# Mutating a minibinder against a DUF7768 domain-containing protein

The starting design is an 80-residue minibinder that rests its first and fourth helices against a largely helical patch of its target, a DUF7768 domain-containing protein. All structures and binding effects described here are computed, not measured.

Target sequence: MKKKIFICSPYRGRVEENKKNAVSYARITAMSGDVPIVPHLYFPSFLDDNIPNERMTGIAMGLELMDICDEVYVFGFDITEGMKFELDHAKETRKPVRLYDTDFNPVNVRTIPVDERADARYKGIIRNLKVLK

Starting binder sequence: MSPALRSLKTLIKVKQIYFKDHNRDSPEMEKYFDEVEELYENGKKEEAIKIADEAIEYFKKKGDKDLVAHFENLRLMIKR

Predicted structure:
């Protein structure tokens, strides 16, 4: 059975760029033989992220979708507010995590302490996750 | 835990964290969220709806349209 992969990447900020990147991550995941779950490409079609109740509803639904996923893929080093909710949930549920840069290159856990791209926020969040090799 | 209860607890948790992170939490908000969750968890749906209605009226008087919408959301989930 194909793995279900939760795509954890930015939405807020540069929304159009972030959506384009999320599509790329989903496409590569799908063509690699896995099933991408991408709430931030799906939920905005019927929920308004600028309405707090709808944003929080979307975040909560995303966490429920993560529960049925086999792994979480984290993209980039800028952990947004929405990603923080997702990664805290992955920590609490001990969900396996893989780390990538924005080009879908693996991030080596051993080099994170000296990686110029990884700030204190990224390091603090990542160190508590179940990161797969 | 039932799927409905799990969904309500997850949503309330997200809401409380979000308001706290944005410095918009209050003792009254936290009390109302906690009471709704506890009553629903104990099978007291009608009482949970009454508390949600109290919260709606309280926040209407304070002019907080966001929190009104949040408790209307919970009321809808509980009623179903």
């Amino acid at each position: 059975m194909k793995k279900k992969i939760f795509i954890c990447s930015p939405y807020r900020g540069r929304v159009e760029e972030n959506k384009k990147n999320a599509v790329s991550y989903a496409r590569i995941t799908a063509m690699s033989g896995d099933v991408p779950i991408v709430p931030h490409l799906y939920f905005p079609s019927f929920l308004d992220d600028n309405i707090p109740n709808e944003r929080m509803t979307g975040i909560a639904m995303g966490l429920e979708l993560m529960d049925i996923c086999d792994e979480v893929y984290v993209f980039g080093f800028d952990i947004t507010e929405g990603m923080k909710f997702e990664l805290d949930h992955a920590k609490e549920t001990r969900k396996p995590v893989r780390l990538y840069d924005t080009d879908f290159n693996p991030v080596n856990v051993r080099t994170i302490p000296v990686d110029e791209r990884a700030d204190a926020r990224y390091k603090g969040i990542i160190r508590n996750l179940k990161v797969l090799k | 835990m039932s799927p409905a209860l799990r969904s309500l607890k997850t949503l309330i948790k997200v809401k409380q964290i979000y308001f706290k992170d944005h410095n918009r939490d209050s003792p009254e908000m936290e009390k109302y969220f906690d009471e709704v969750e506890e009553l629903y968890e104990n099978g007291k749906k009608e009482e949970a709806i009454k508390i949600a209605d109290e919260a709606i009226e309280y926040f209407k008087k304070k002019g907080d349209k966001d929190l009104v919408a949040h408790f209307e959301n919970l009321r809808l989930m509980i009623k179903r």

On binder helix 1, T10, L11, V14, I17, Y18 and F19 cover a surface that includes target M56, I59, A60, L63 and F85. Around them, binder S7, K15 and H22 hydrogen-bond to target E64, N53 and E81 respectively, and binder K13 forms a salt bridge with target E92. Helix 4 places D66, H70 and N73 along target P52, N53, M56 and T57.

Every mutation is in the binder, and each variant is built on and compared with the running best, initially the starting design.

## I17F

What does an aromatic ring do at position 17 of helix 1? The variant is predicted to bind more weakly. Like isoleucine, phenylalanine lies against target F85, so the extra bulk finds no new partner.

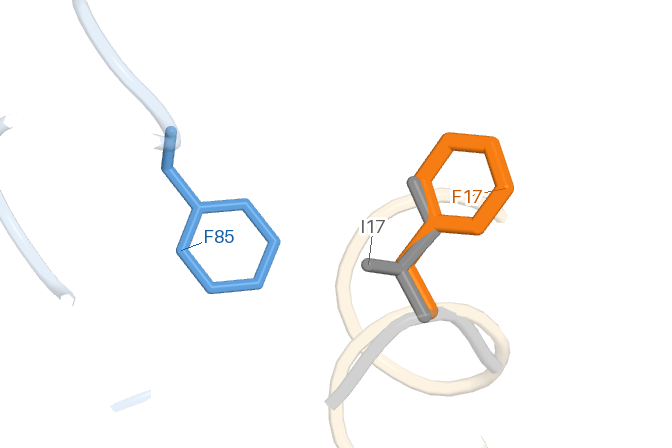
I17F beside target F85, with the old side chain in gray, the new one in orange and target residues in blue. Here and below, any dashes link polar atoms that lie close in one sampled model; only those that persist from model to model count as bonds in the text.

## H22K

How does lysine compare with histidine opposite target E81? Binding is predicted to be worse. The hydrogen bond becomes a salt bridge, but binder Y18 loses target E81 and F85 while gaining P52, and binder F19 leaves target M56. The charge pair may not repay that lost packing.

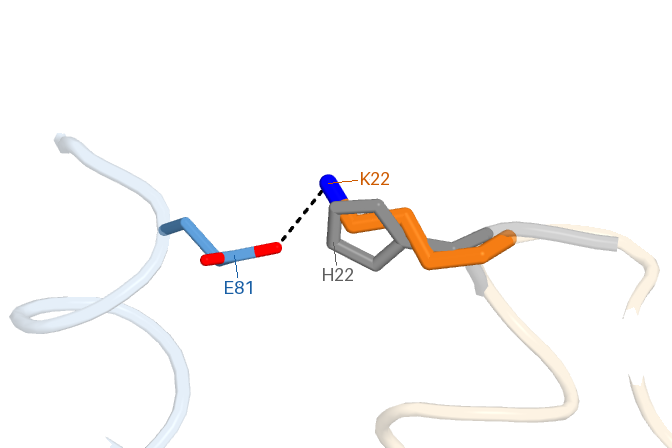
H22K with target E81.

## H70N

What follows from a smaller polar residue at position 70 of helix 4? This variant is predicted to bind more tightly and becomes the running best. Histidine touches target N53 and M56, whereas asparagine keeps only N53. Perhaps the ring crowds this spot, though the contacts alone do not explain the gain. In this design, binder Y18 sits against target P52, M56 and E81.

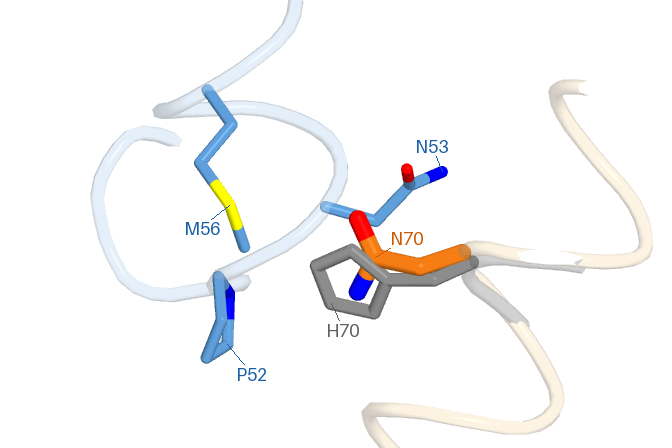
H70N with target P52, N53 and M56.

## Y18N

Can asparagine stand in for the tyrosine on helix 1? The variant is predicted to bind far more weakly. No reliable binding arrangement emerges, plausibly because a short amide cannot span target P52, M56 and E81 as tyrosine does.

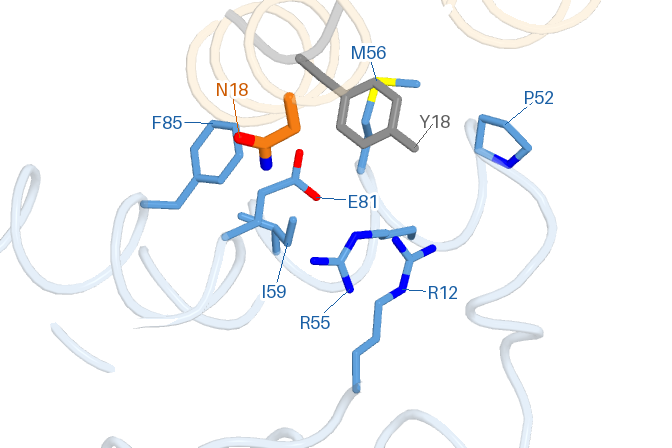
Y18N overlaid on the earlier design's pose, with target residues including P52, M56 and E81.

## Y18E

And glutamate at the same position? It too is predicted to bind far worse, leaving the binder's placement uncertain. Besides removing the ring, it would bring a negative charge near target E81, which may add repulsion.

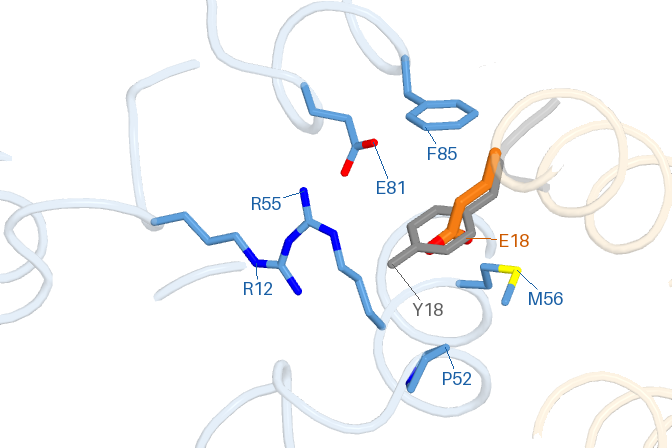
Y18E superimposed on the earlier design's pose, with target residues including R55, M56 and E81.

## Y18L

What about nonpolar leucine there? Much weaker binding is predicted, again without a dependable pose. Hydrophobicity alone seems insufficient, suggesting that tyrosine's reach, flat ring or hydroxyl matters.

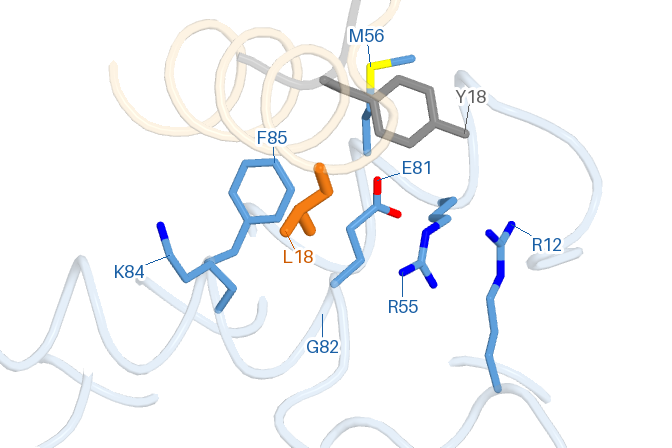
Y18L placed on the earlier design's pose, with target residues including M56, E81 and F85.

## S7R

How does arginine fare near the start of helix 1, facing target E64? The variant is predicted to bind worse. Serine's hydrogen bond gives way to packing and a salt bridge with E64, and binder R6 pairs with that glutamate too. Holding long, flexible side chains in place may cost more than these pairs return.

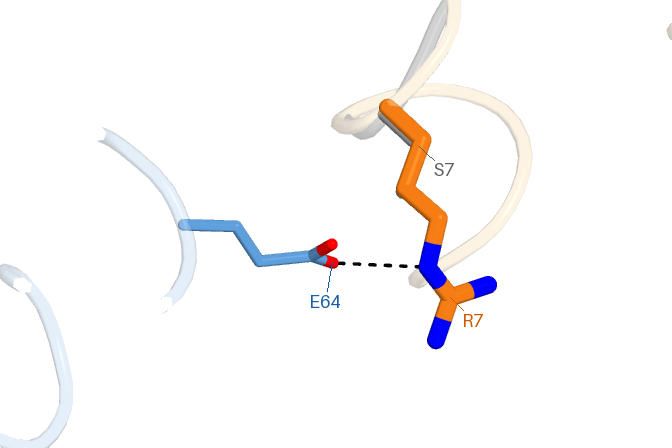
S7R with target E64.

## I17Y

What does tyrosine bring to position 17? It is predicted to bind more weakly than the running best. The ring meets target F85, as isoleucine does, and binder K13 gains a hydrogen bond to target H89. Together with I17F, this suggests that a compact aliphatic side chain fits here better than a ring.

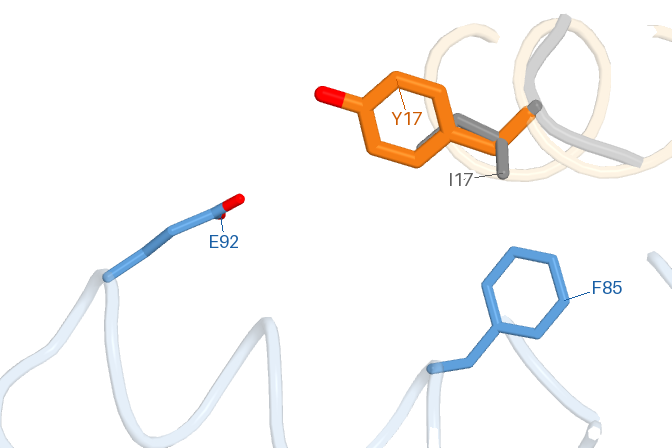
I17Y with target F85 and E92.

## L11F

What happens when position 11 on helix 1 grows to phenylalanine? Predicted binding is about the same, so leucine stays. The ring keeps target A60 and adds T57. Binder A69 gains target N53, but binder N73 loses both its packing with N53 and its hydrogen bond to T57. These gains and losses may cancel.

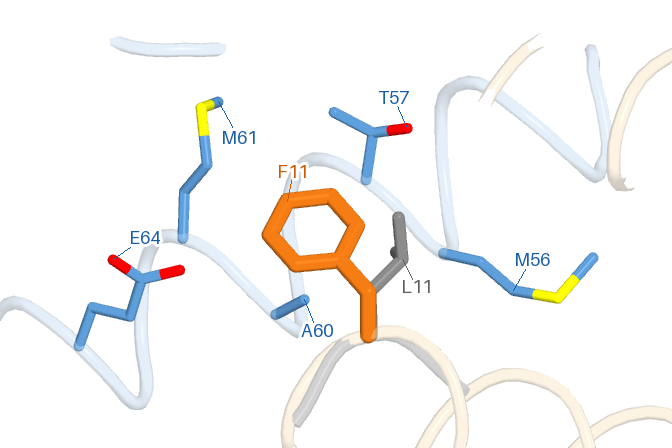
L11F among target M56, T57, A60, M61 and E64.

## D66V

Does the charge at position 66 of helix 4 matter? The variant is predicted to bind about as well as the running best, which keeps aspartate. Both side chains rest on target P52, so that contact appears not to need a charge.

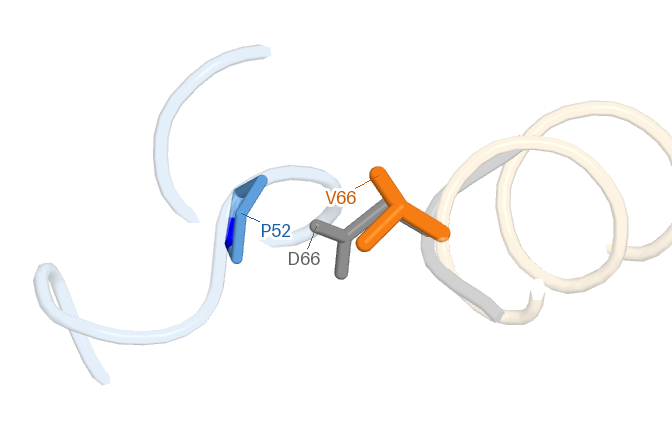
D66V with target P52.

## S7L

How does leucine compare with serine at position 7? Weaker binding is predicted. Leucine and binder R6 both press against target E64, but serine's hydrogen bond is gone, and a hydrocarbon probably makes a poor replacement beside a carboxylate.

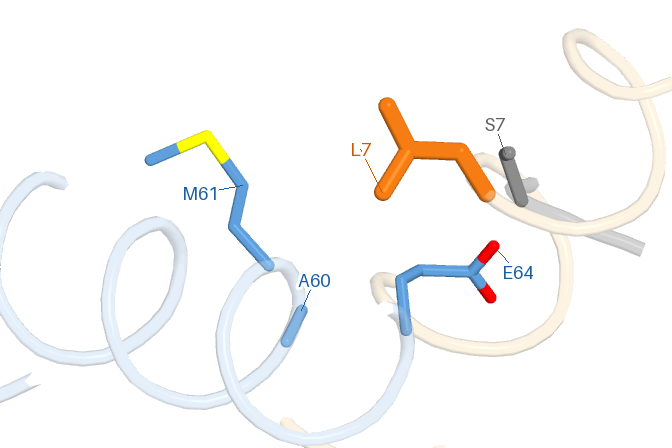
S7L with target A60, M61 and E64.

## R6N

What does asparagine do at position 6 of helix 1? Predicted binding is essentially unchanged, and arginine remains. Either residue only grazes target D67, which suggests that this position contributes little.

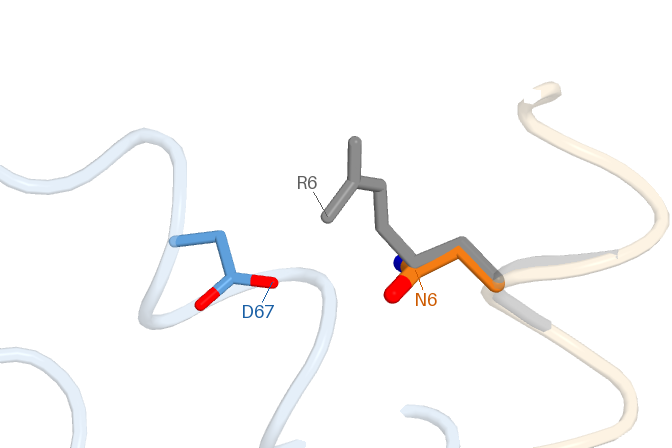
R6N with target D67.

## V14P

What is the effect of proline at position 14? The variant is predicted to bind far worse, and its position on the target cannot be modelled with confidence. Valine nestles among target M56, I59, A60 and F85. Proline lacks the backbone NH needed for helical hydrogen bonding, so it probably distorts helix 1 as well as disturbing this packing.

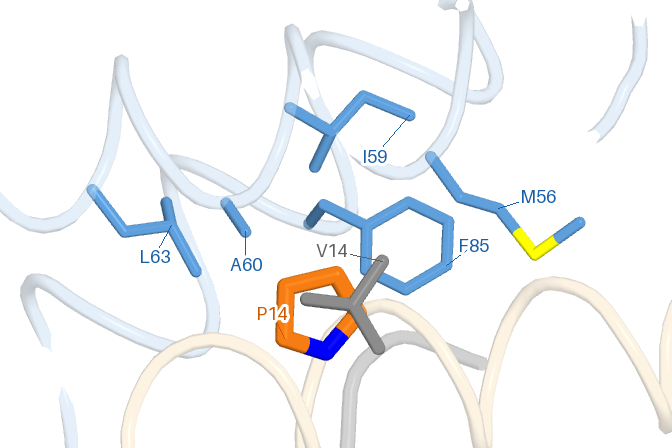
V14P overlaid on the earlier design's pose, with target M56, I59, A60, L63 and F85.

## K15M

How does methionine compare with lysine at position 15 of helix 1? This variant is predicted to bind better and becomes the running best, carrying K15M+H70N. Lysine's hydrogen bond to target N53 disappears, while contact with target M56 remains. Binder A69 now packs against N53 in place of binder N70 and N73. An uncharged side chain may suit the nonpolar M56 better, since it avoids partly burying a charge.

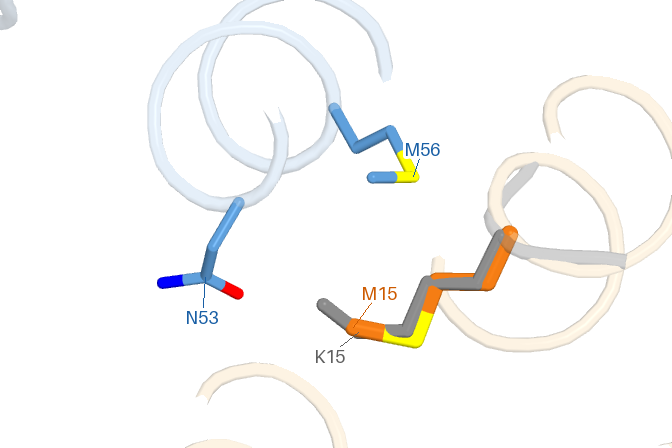
K15M with target N53 and M56.

## Y18L alongside M15

How does leucine at position 18 fare with M15 present? The variant is predicted to bind far more weakly. This time it has a modelled pose: leucine touches target M56, E81 and F85 but misses P52, and binder L11 gains M56. Those contacts apparently cannot replace tyrosine's shape or polar tip.

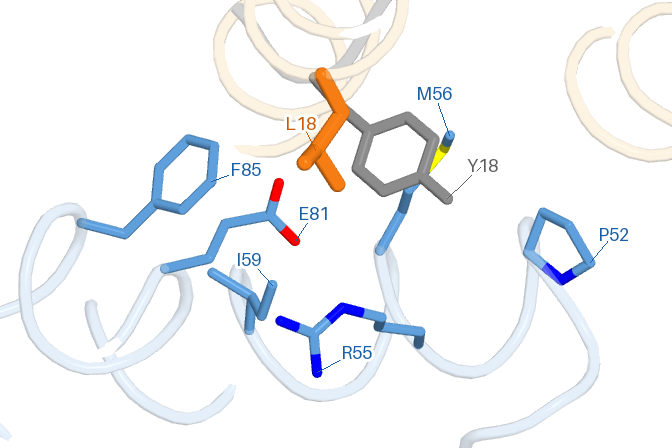
Y18L with target P52, R55, M56, I59, E81 and F85.

## S7I

What about branched isoleucine at position 7? Binding is predicted to be worse. It leans on target E64 without serine's hydrogen bond, although binder T10 forms one to that glutamate. Arginine, leucine and isoleucine are all larger than serine, so this site may favor a small hydrogen-bond donor.

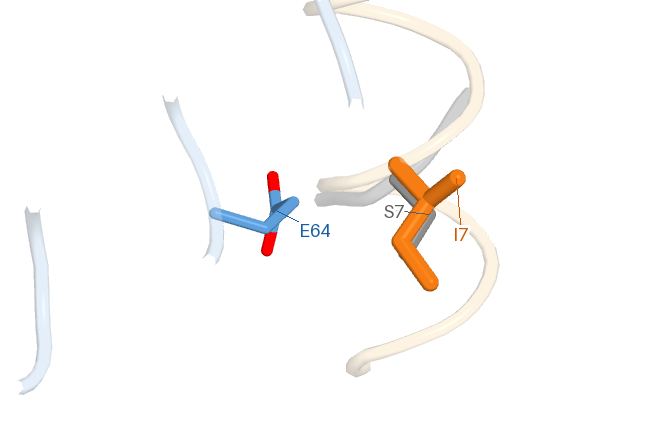
S7I with target E64.

## N70S

What does shortening position 70 to serine do? No appreciable change in binding is predicted, so asparagine stays. In this background both residues merely brush target N53 and M56, and with serine, binder N73 regains packing against N53. Either small polar residue seems acceptable.

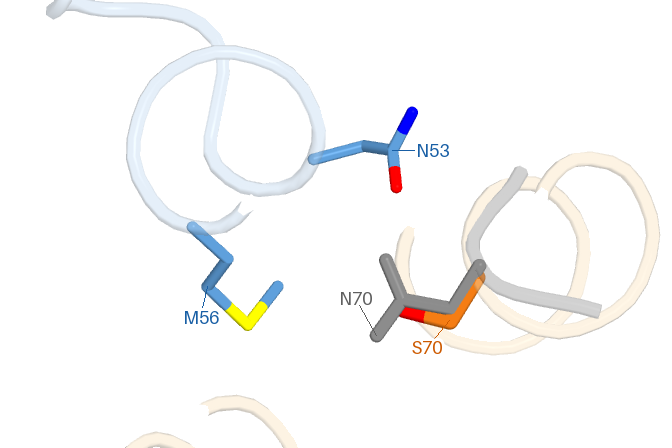
N70S with target N53 and M56.

## The resulting design

The best design overall is K15M+H70N. It is predicted to bind far more tightly than the starting design, and its interface is modelled with confidence.

Final binder sequence: MSPALRSLKTLIKVMQIYFKDHNRDSPEMEKYFDEVEELYENGKKEEAIKIADEAIEYFKKKGDKDLVANFENLRLMIKR

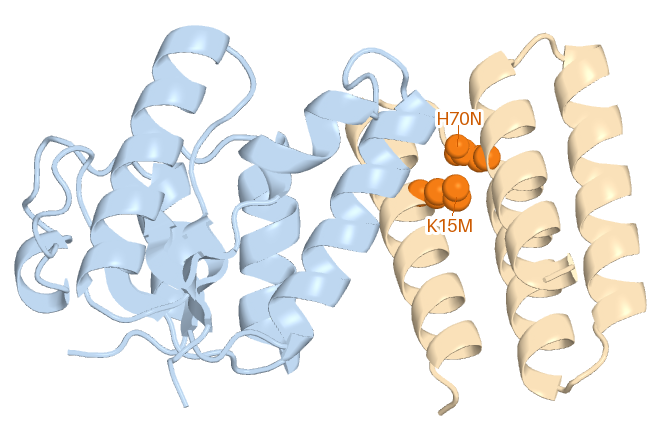
The whole final complex, with the target in pale blue, the binder in pale orange and the side chains that differ from the start as orange spheres.

## What this target wants from a binder

The predictions favor an intact helix 1 laid across target M56, I59, A60 and F85. At its center, they favor valine at binder position 14, uncharged methionine at 15, isoleucine at 17 and tyrosine at 18. Binder T10, L11 and F19 extend the packing, with phenylalanine also tolerated at 11.

Around this core, they favor binder S7 facing target E64 and binder H22 facing target E81. The salt bridge from binder K13 to target E92 persists, though K13 is never mutated. On helix 4, they favor a small polar residue at 70, while binder A69 meets target N53 and binder N73 hydrogen-bonds to N53 and T57. Positions 6 and 66 tolerate the substitutions tried.

The predictions argue most strongly against proline at 14 and against replacing Y18. They also disfavor aromatic rings at 17, larger side chains at 7 and lysine at 22, even where these add a salt bridge or hydrogen bond.